Nanobody design against a Pseudomonas acyl-CoA-binding protein

The target was an acyl-CoA-binding protein from Pseudomonas, a small and largely helical protein.

Target sequence: MNELDQRFKRATEIANRDIGFKPEAAVLLRSYALYKQATIGDIEGERPEPDEVVDIAKYAAWEQLEGMSSDEAKQQYVNLVEKTLAE

The starting binder was a nanobody (VHH) of 123 residues.

Starting sequence: QVQLQESGGGLVQAGDSLRLSCAASGRTRNVLSMGWFRQAPGKEREFVAASGLIINYADSVKGRFTISRNNAKNTVYLQMNSLKPEDTAVYYCVAYVMRPLGSFGSDDYERYWGQGTQVTVSS

Structure prediction before any mutation:
Amino acid sequence: MNELDQRFKRATEIANRDIGFKPEAAVLLRSYALYKQATIGDIEGERPEPDEVVDIAKYAAWEQLEGMSSDEAKQQYVNLVEKTLAE
Amino acid sequence: QVQLQESGGGLVQAGDSLRLSCAASGRTRNVLSMGWFRQAPGKEREFVAASGLIINYADSVKGRFTISRNNAKNTVYLQMNSLKPEDTAVYYCVAYVMRPLGSFGSDDYERYWGQGTQVTVSS
């Protein structure tokens, strides 16, 4: 596992812990989108129905990252988690 | 934990307008979206509108209802114009609270509901 992958794994573990990592909803949504871009790649599947409020927001946030490489998404995710912890 | 307080319901005539308000308190930093559902007697609760990253409306209210949000007050509003008798229902405020990363499945958010406010539109 390369250095970026190790940092990404640690960042996801930190983000899953409730203690000390309590970002605003907008940061959570962006971290979700970066996580999906990093682990799956470009968004796939059907756009959610309008009444699926959270799924629509997640779809929109992930869709905005279309074309971003897995490594870039991992790096931005790590940066976002680390920045949020420093605040 | 998020607590929701609705206001603005009442009895009006067809064609009238009403504005509903819903204020959120508690752990509001994690609220991703806020919105409204409604439930008419004998019917299932149905989606009306939501405001968050994007704004969505049910087809039955598009063009007549407008949702807006004041983030500084953690308050969502539903402006209801051109009301019809079929809009009669209990309107429930809902808040969508996103959980931290790592549970990006069916458990990655919670919904908190208000007590509901009655809207009655007479013909």

Residues are numbered sequentially along each chain, not by an antibody scheme. The site spanned two helical stretches of the target, one bearing A25, L28 and L29 and the other V53, V54, I56, K58, A60 and A61, along with loop residues such as E24 and P50. The nanobody initially met this surface with all three CDRs and framework F47, making mostly nonpolar contacts. Salt bridges joined binder R29 to target E24 and binder D108 to target K58.

All structures were computed, and each outcome was inferred from a model's rating of the predicted interface rather than measured. Each variant was made from, and compared with, the best design up to that point, called the working design.

(1) The CDR3 substitution F104→P was predicted to be harmless, though no help. The phenylalanine had only grazed target Y35, whereas proline packed against it. Proline rings often sit well on aromatic faces, but this closer fit brought no evident benefit, and the starting sequence was kept.

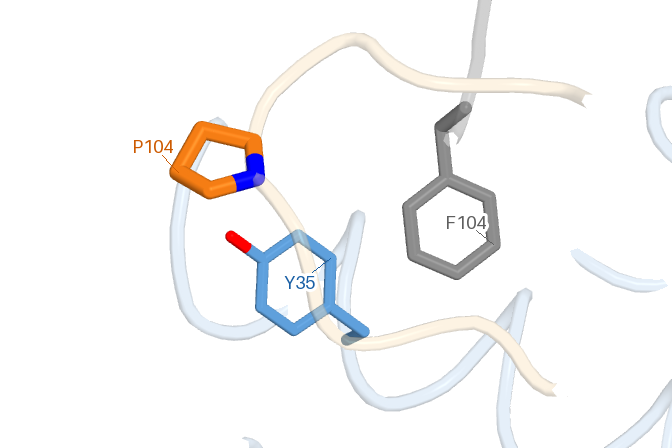
Binder F104→P beside target Y35, with the old binder laid onto the new pose; in the close-ups the old side chain is gray, the new one orange and target residues blue. Dashes in these pictures mark polar contacts in a single prediction; the text follows the consensus of the predictions, so the two can differ.

(2) With N30→D in CDR1 and N56→D in CDR2, the variant ranked level with the working design. Binder N30 had lightly touched target P23, A25 and L28, and aspartate kept only the touch on A25. Binder D56 still packed on target P50 and added a salt bridge to R47, while binder L32 gained packing on target A57. Exposed ion pairs often barely repay the cost of shedding water, which may explain the unchanged ranking. Neither substitution was retained.

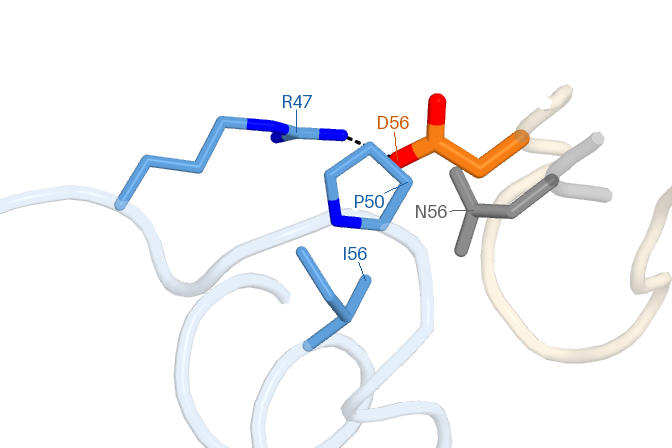
Binder N56→D with target R47, P50 and I56.

(3) D107→L, in CDR3, was predicted to strengthen binding. The aspartate had made no steady contact, but leucine packed against target L28, L29, Y32 and K58, as binder M98 lost its packing on L28. These target residues offer a largely nonpolar surface, including the hydrocarbon stem of the lysine, which probably suited leucine better than a carboxylate. The variant became the working design.

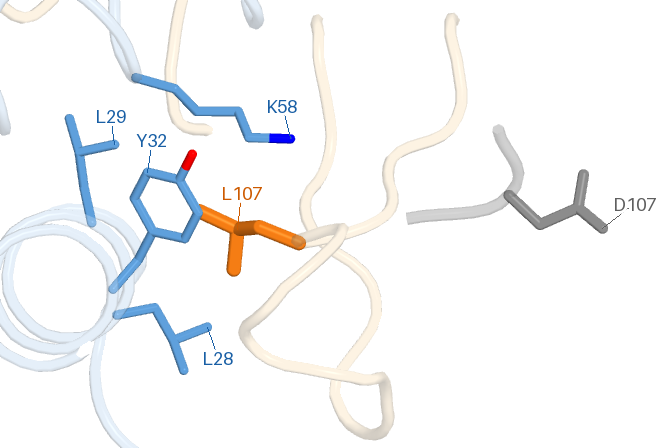
Binder D107→L with target L28, L29, Y32 and K58, the old binder laid onto the new pose.

(4) The variant carrying G52→S in CDR2 scored above the working design. Glycine had no persistent contact with the target, and serine merely brushed target A57, so the contacts do little to explain the gain. Serine allows fewer backbone conformations and may have steadied the loop. It was carried forward.

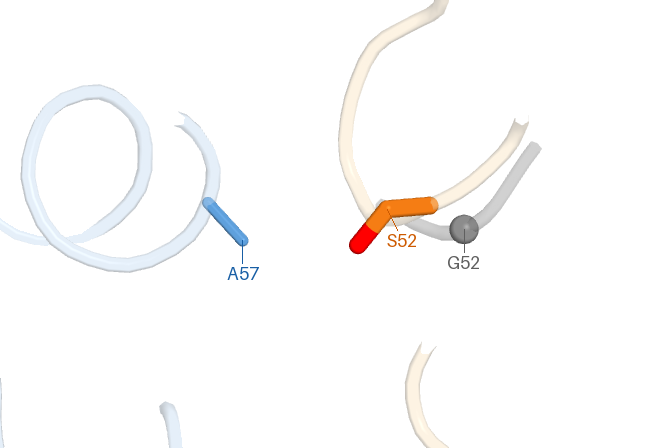
Binder G52→S near target A57.

(5) L32→G in CDR1 and S106→D in CDR3 together ranked better. Binder L32 had packed on target A25 and L29, while glycine only skimmed A25. Binder S106 had lacked a steady partner, and aspartate formed a salt bridge with target K58. Elsewhere, binder N30 gained a hydrogen bond to the backbone of target P23, and binder M98 and P100 gained packing on target L29 and L28, respectively. Binder L53 lost its packing on target L29, as did binder N56 on target I56. Removing the leucine may have let the loops settle differently, but this variant could not separate that effect from the new ion pair. Both substitutions entered the working design.

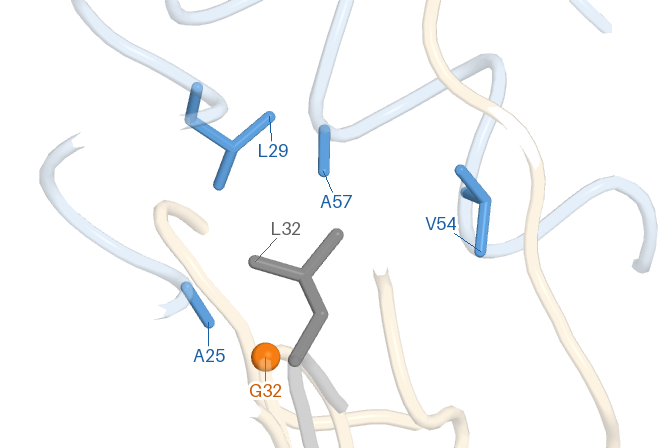
Binder L32→G with target A25, L29, V54 and A57.

(6) A50→F, in CDR2, was predicted to weaken binding greatly. Alanine had packed on target V53, and phenylalanine reached I56 as well. However, binder F47 lost its packing on target V53, and binder N56 its hydrogen bond to the backbone of target P50. The ring was probably too bulky for a place where the surfaces already fitted closely, so alanine stayed.

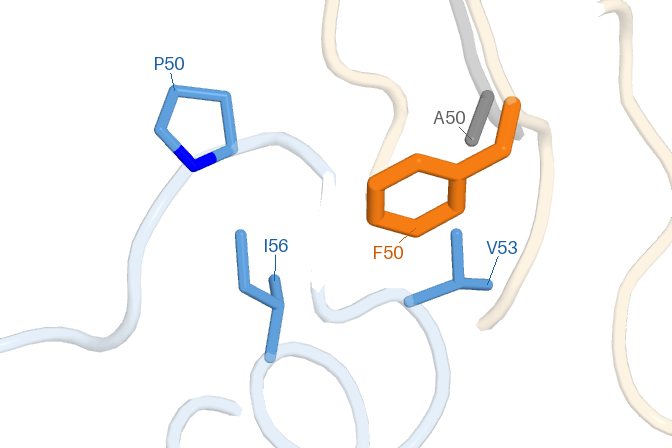
Binder A50→F with target P50, V53 and I56.

(7) The CDR3 substitution G102→F left the ranking essentially unchanged. Like glycine, phenylalanine made only glancing contact with target N16. A large hydrophobic group contributes little unless it finds a surface to cover, and this one apparently found none. It was not adopted.

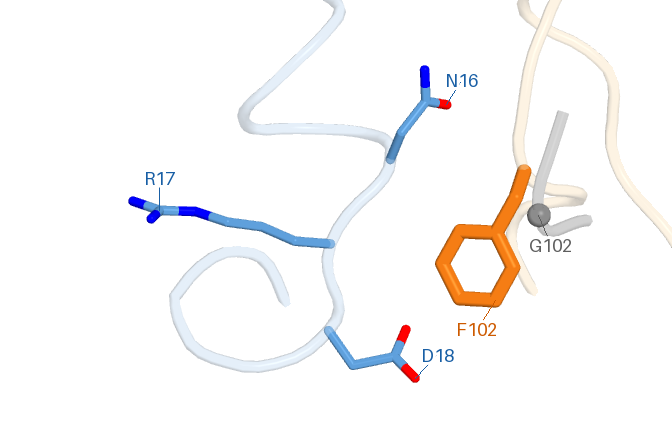
Binder G102→F near target N16, R17 and D18.

(8) Y109→F, also in CDR3, scored about the same as the working design. Both rings packed on target V54, suggesting that the tyrosine hydroxyl was dispensable. Binder F104 lost its packing on target Y35 at no apparent cost. Tyrosine was kept.

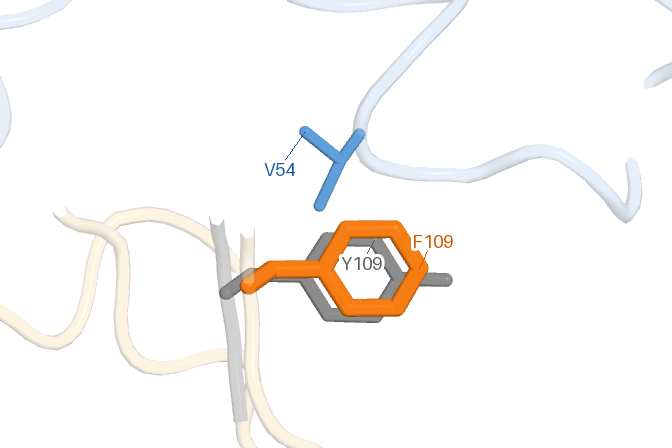
Binder Y109→F beside target V54.

(9) Combining L53→I in CDR2 with F104→L in CDR3 was predicted to be neither helpful nor harmful. Isoleucine preserved the packing of binder L53 on target A60 and A61, though not on Q64. Binder F104 had by this stage packed on target T12, N16 and Y35, whereas leucine only brushed the last two. The lost contacts therefore seemed to matter little, and the working design stood.

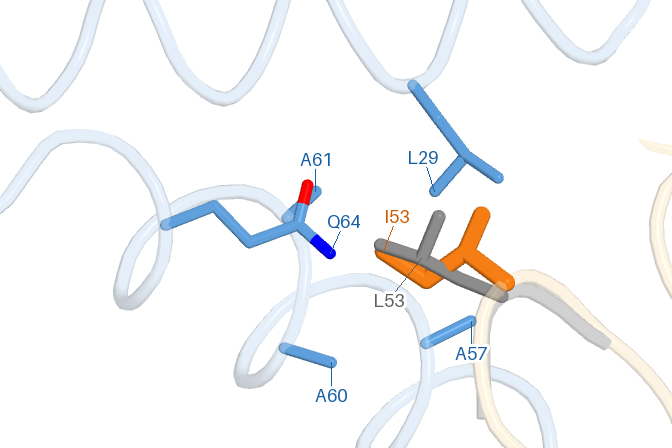
Binder L53→I with target L29, A57, A60, A61 and Q64.

(10) The CDR3 pair F104→D and L107→D ranked worse and was rejected. Binder D104 still packed on target Y35, but no longer on T12 or N16. Binder D107 gave up the leucine's packing on target L28, L29, Y32 and K58, keeping just a faint contact with the lysine. Since this reversed the helpful substitution of variant 3, position 107 was the likelier cause, although the charge at 104 may have contributed.

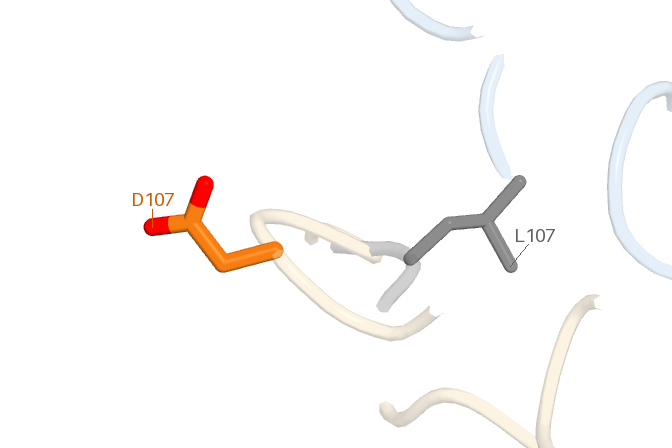
Binder L107→D, with the old binder laid onto the new pose and no target residue close enough to be drawn.

(11) With Y96→L and F104→I in CDR3, the nanobody was far less likely to bind, by the model. Binder Y96 had packed on target V53 and V54, and binder F104 on target T12, N16 and Y35. The variant could not be placed reliably, so its contacts were unknown. The earlier tolerance of proline and leucine at 104 cast suspicion on the loss of the broad tyrosine ring at 96, but neither substitution was tested alone. Both were discarded.

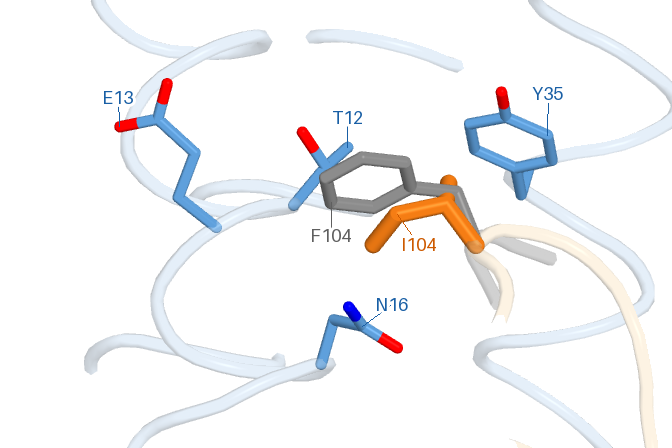
Binder F104→I with target T12, E13, N16 and Y35.

(12) S33→R, in CDR1, scored far below the working design. Serine had sat in light contact with target V53 and A57, and with arginine the model found no convincing binding arrangement. A long, charged side chain plausibly had neither room nor a suitable partner against this nonpolar part of the helix. Serine remained.

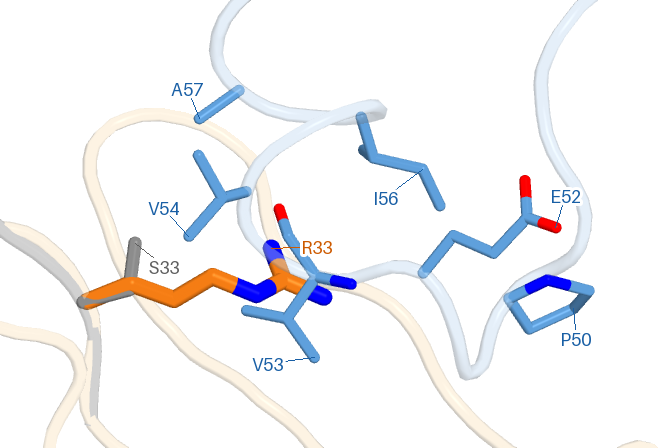
Binder S33→R with target P50, E52, V53, V54, I56 and A57, the variant laid onto the earlier design's pose.

(13) Made together in CDR3, M98→Y and G102→L were predicted to be helpful. Binder M98 had packed on target L29 and V54, while tyrosine bridged A25 and V54. Binder G102 had scarcely reached target N16, but leucine packed on L28, S31 and Y32, part of the surface also used by binder L107. Binder L53 regained its packing on target L29. Fuller coverage of this mostly nonpolar face was a likely reason for the gain. Phenylalanine at 102 had not reached it in variant 7, so either side-chain shape or the accompanying tyrosine may have mattered. The pair was carried forward, with neither credited separately.

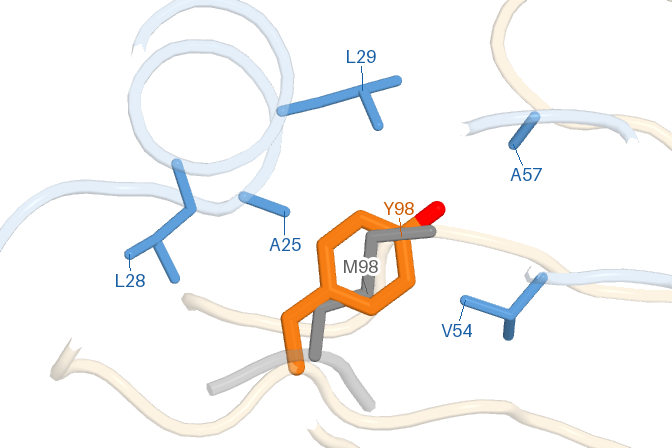
Binder M98→Y with target A25, L28, L29, V54 and A57.

(14) The variant with Y98→V and G105→N in CDR3 ranked much worse. Valine packed on target A25 and L28 but lost the tyrosine's contact with V54. Binder G105 had lain lightly against target Y32, Y35 and K36, and asparagine packed on Y35. Valine may have been too short to span the two helices, or asparagine may have distorted a turn that needed glycine. Neither was kept.

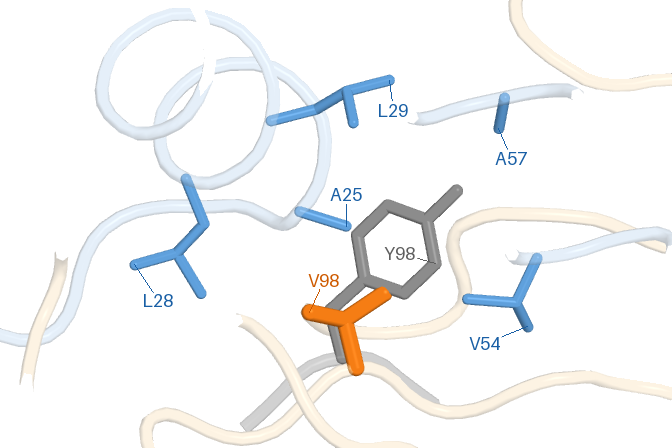
Binder Y98→V with target A25, L28, L29, V54 and A57.

(15) G32→L, restoring the original CDR1 residue, was predicted to be strongly harmful and was dropped. Where glycine had just touched target A25, leucine packed on A25, A26 and L29, yet binder N30 lost its hydrogen bond to the backbone of target P23. That bond had appeared when glycine was introduced, suggesting that a bulky residue here held CDR1 away from the target loop. This single substitution isolated the value of glycine, at least in this later background.

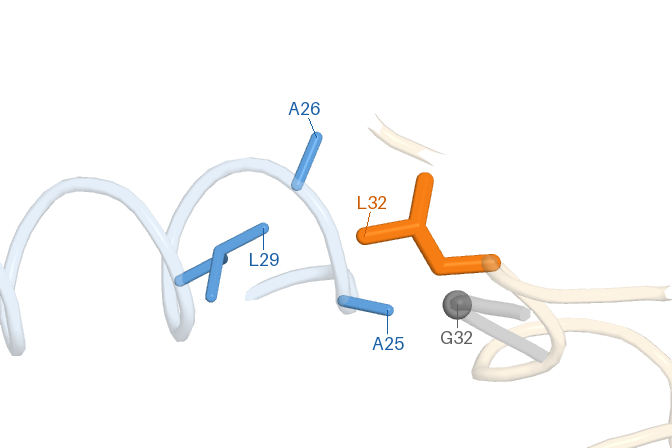
Binder G32→L with target A25, A26 and L29.

(16) Pairing G32→L in CDR1 with G105→N in CDR3 gave a variant that scored far below the working design. Binder L32 packed on target A25 and V54, and binder N105 on target Y35, replacing the glycines' light contacts. Binder Y98 shifted from target A25 to L28, and binder F104 gained packing on target A15 and F21. In CDR1, R29 lost its packing on target E24, and N30 again lost its hydrogen bond to target P23. Because the leucine alone had caused a large drop, the effect of asparagine remained unresolved. Both glycines were retained.

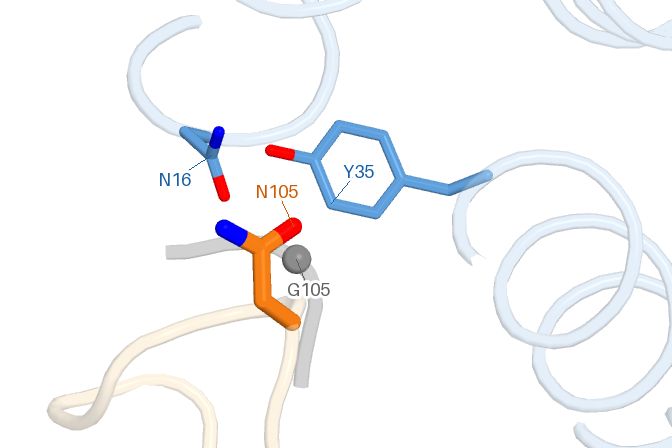
Binder G105→N with target N16 and Y35.

(17) S103→E, in CDR3, made no appreciable difference to predicted binding. Serine and glutamate each only grazed target N16, so the added charge probably stayed in solvent. The working design was unchanged.

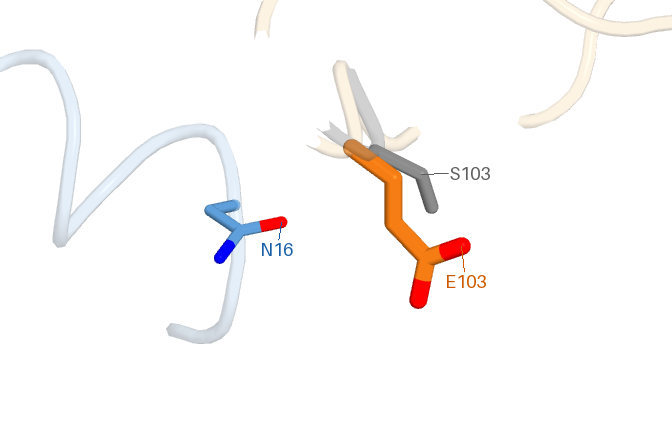
Binder S103→E near target N16.

The best design overall was variant 13, which carried L32→G, G52→S, M98→Y, G102→L, S106→D and D107→L. It ranked far better than the starting nanobody, and its interface was predicted with confidence.

Final sequence: QVQLQESGGGLVQAGDSLRLSCAASGRTRNVGSMGWFRQAPGKEREFVAASSLIINYADSVKGRFTISRNNAKNTVYLQMNSLKPEDTAVYYCVAYVYRPLLSFGDLDYERYWGQGTQVTVSS

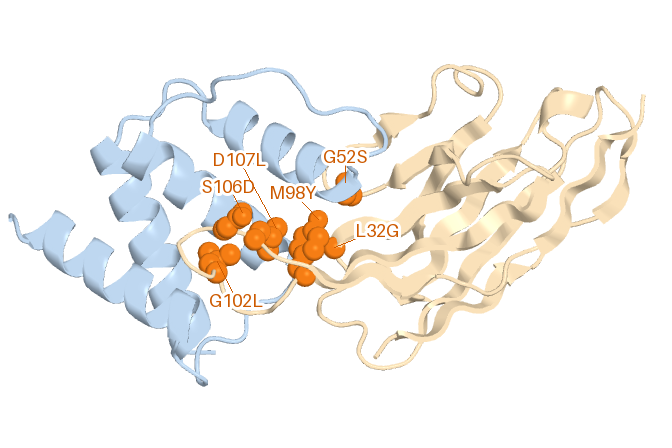
The final complex, with the target pale blue, the binder pale orange and the side chains that differ from the start shown as orange spheres.

The predictions favored a binder that covered the target's nonpolar helical faces. Leucine at binder 107, against target L28, L29, Y32 and K58, had the most direct support. Binder L102 extended this coverage and Y98 spanned target A25 and V54, although their benefit was seen only jointly. Aromatic binder residues F47, Y96 and Y109 covered the region of target V53 and V54, with phenylalanine serving equally at 109, while aliphatic residues at binder 53 and 54 met target A60 and its neighbors. Polar contacts accompanied this packing: binder R29 and D106 paired with target E24 and K58, and binder N30 and N56 hydrogen-bonded to the target backbone.

The model also favored small residues where the chains came close, namely glycine at binder 32, serine at 33 and 52, and alanine at 50. Binder positions 103 and 104 appeared more permissive. The predictions argued against bulk at binder 32, 33 or 50 and against aspartate at 107. Less certainly, they discouraged replacing Y96 or Y98 with smaller aliphatic residues, or G105 with asparagine. Added packing was not favored when it came at the expense of neighboring backbone hydrogen bonds.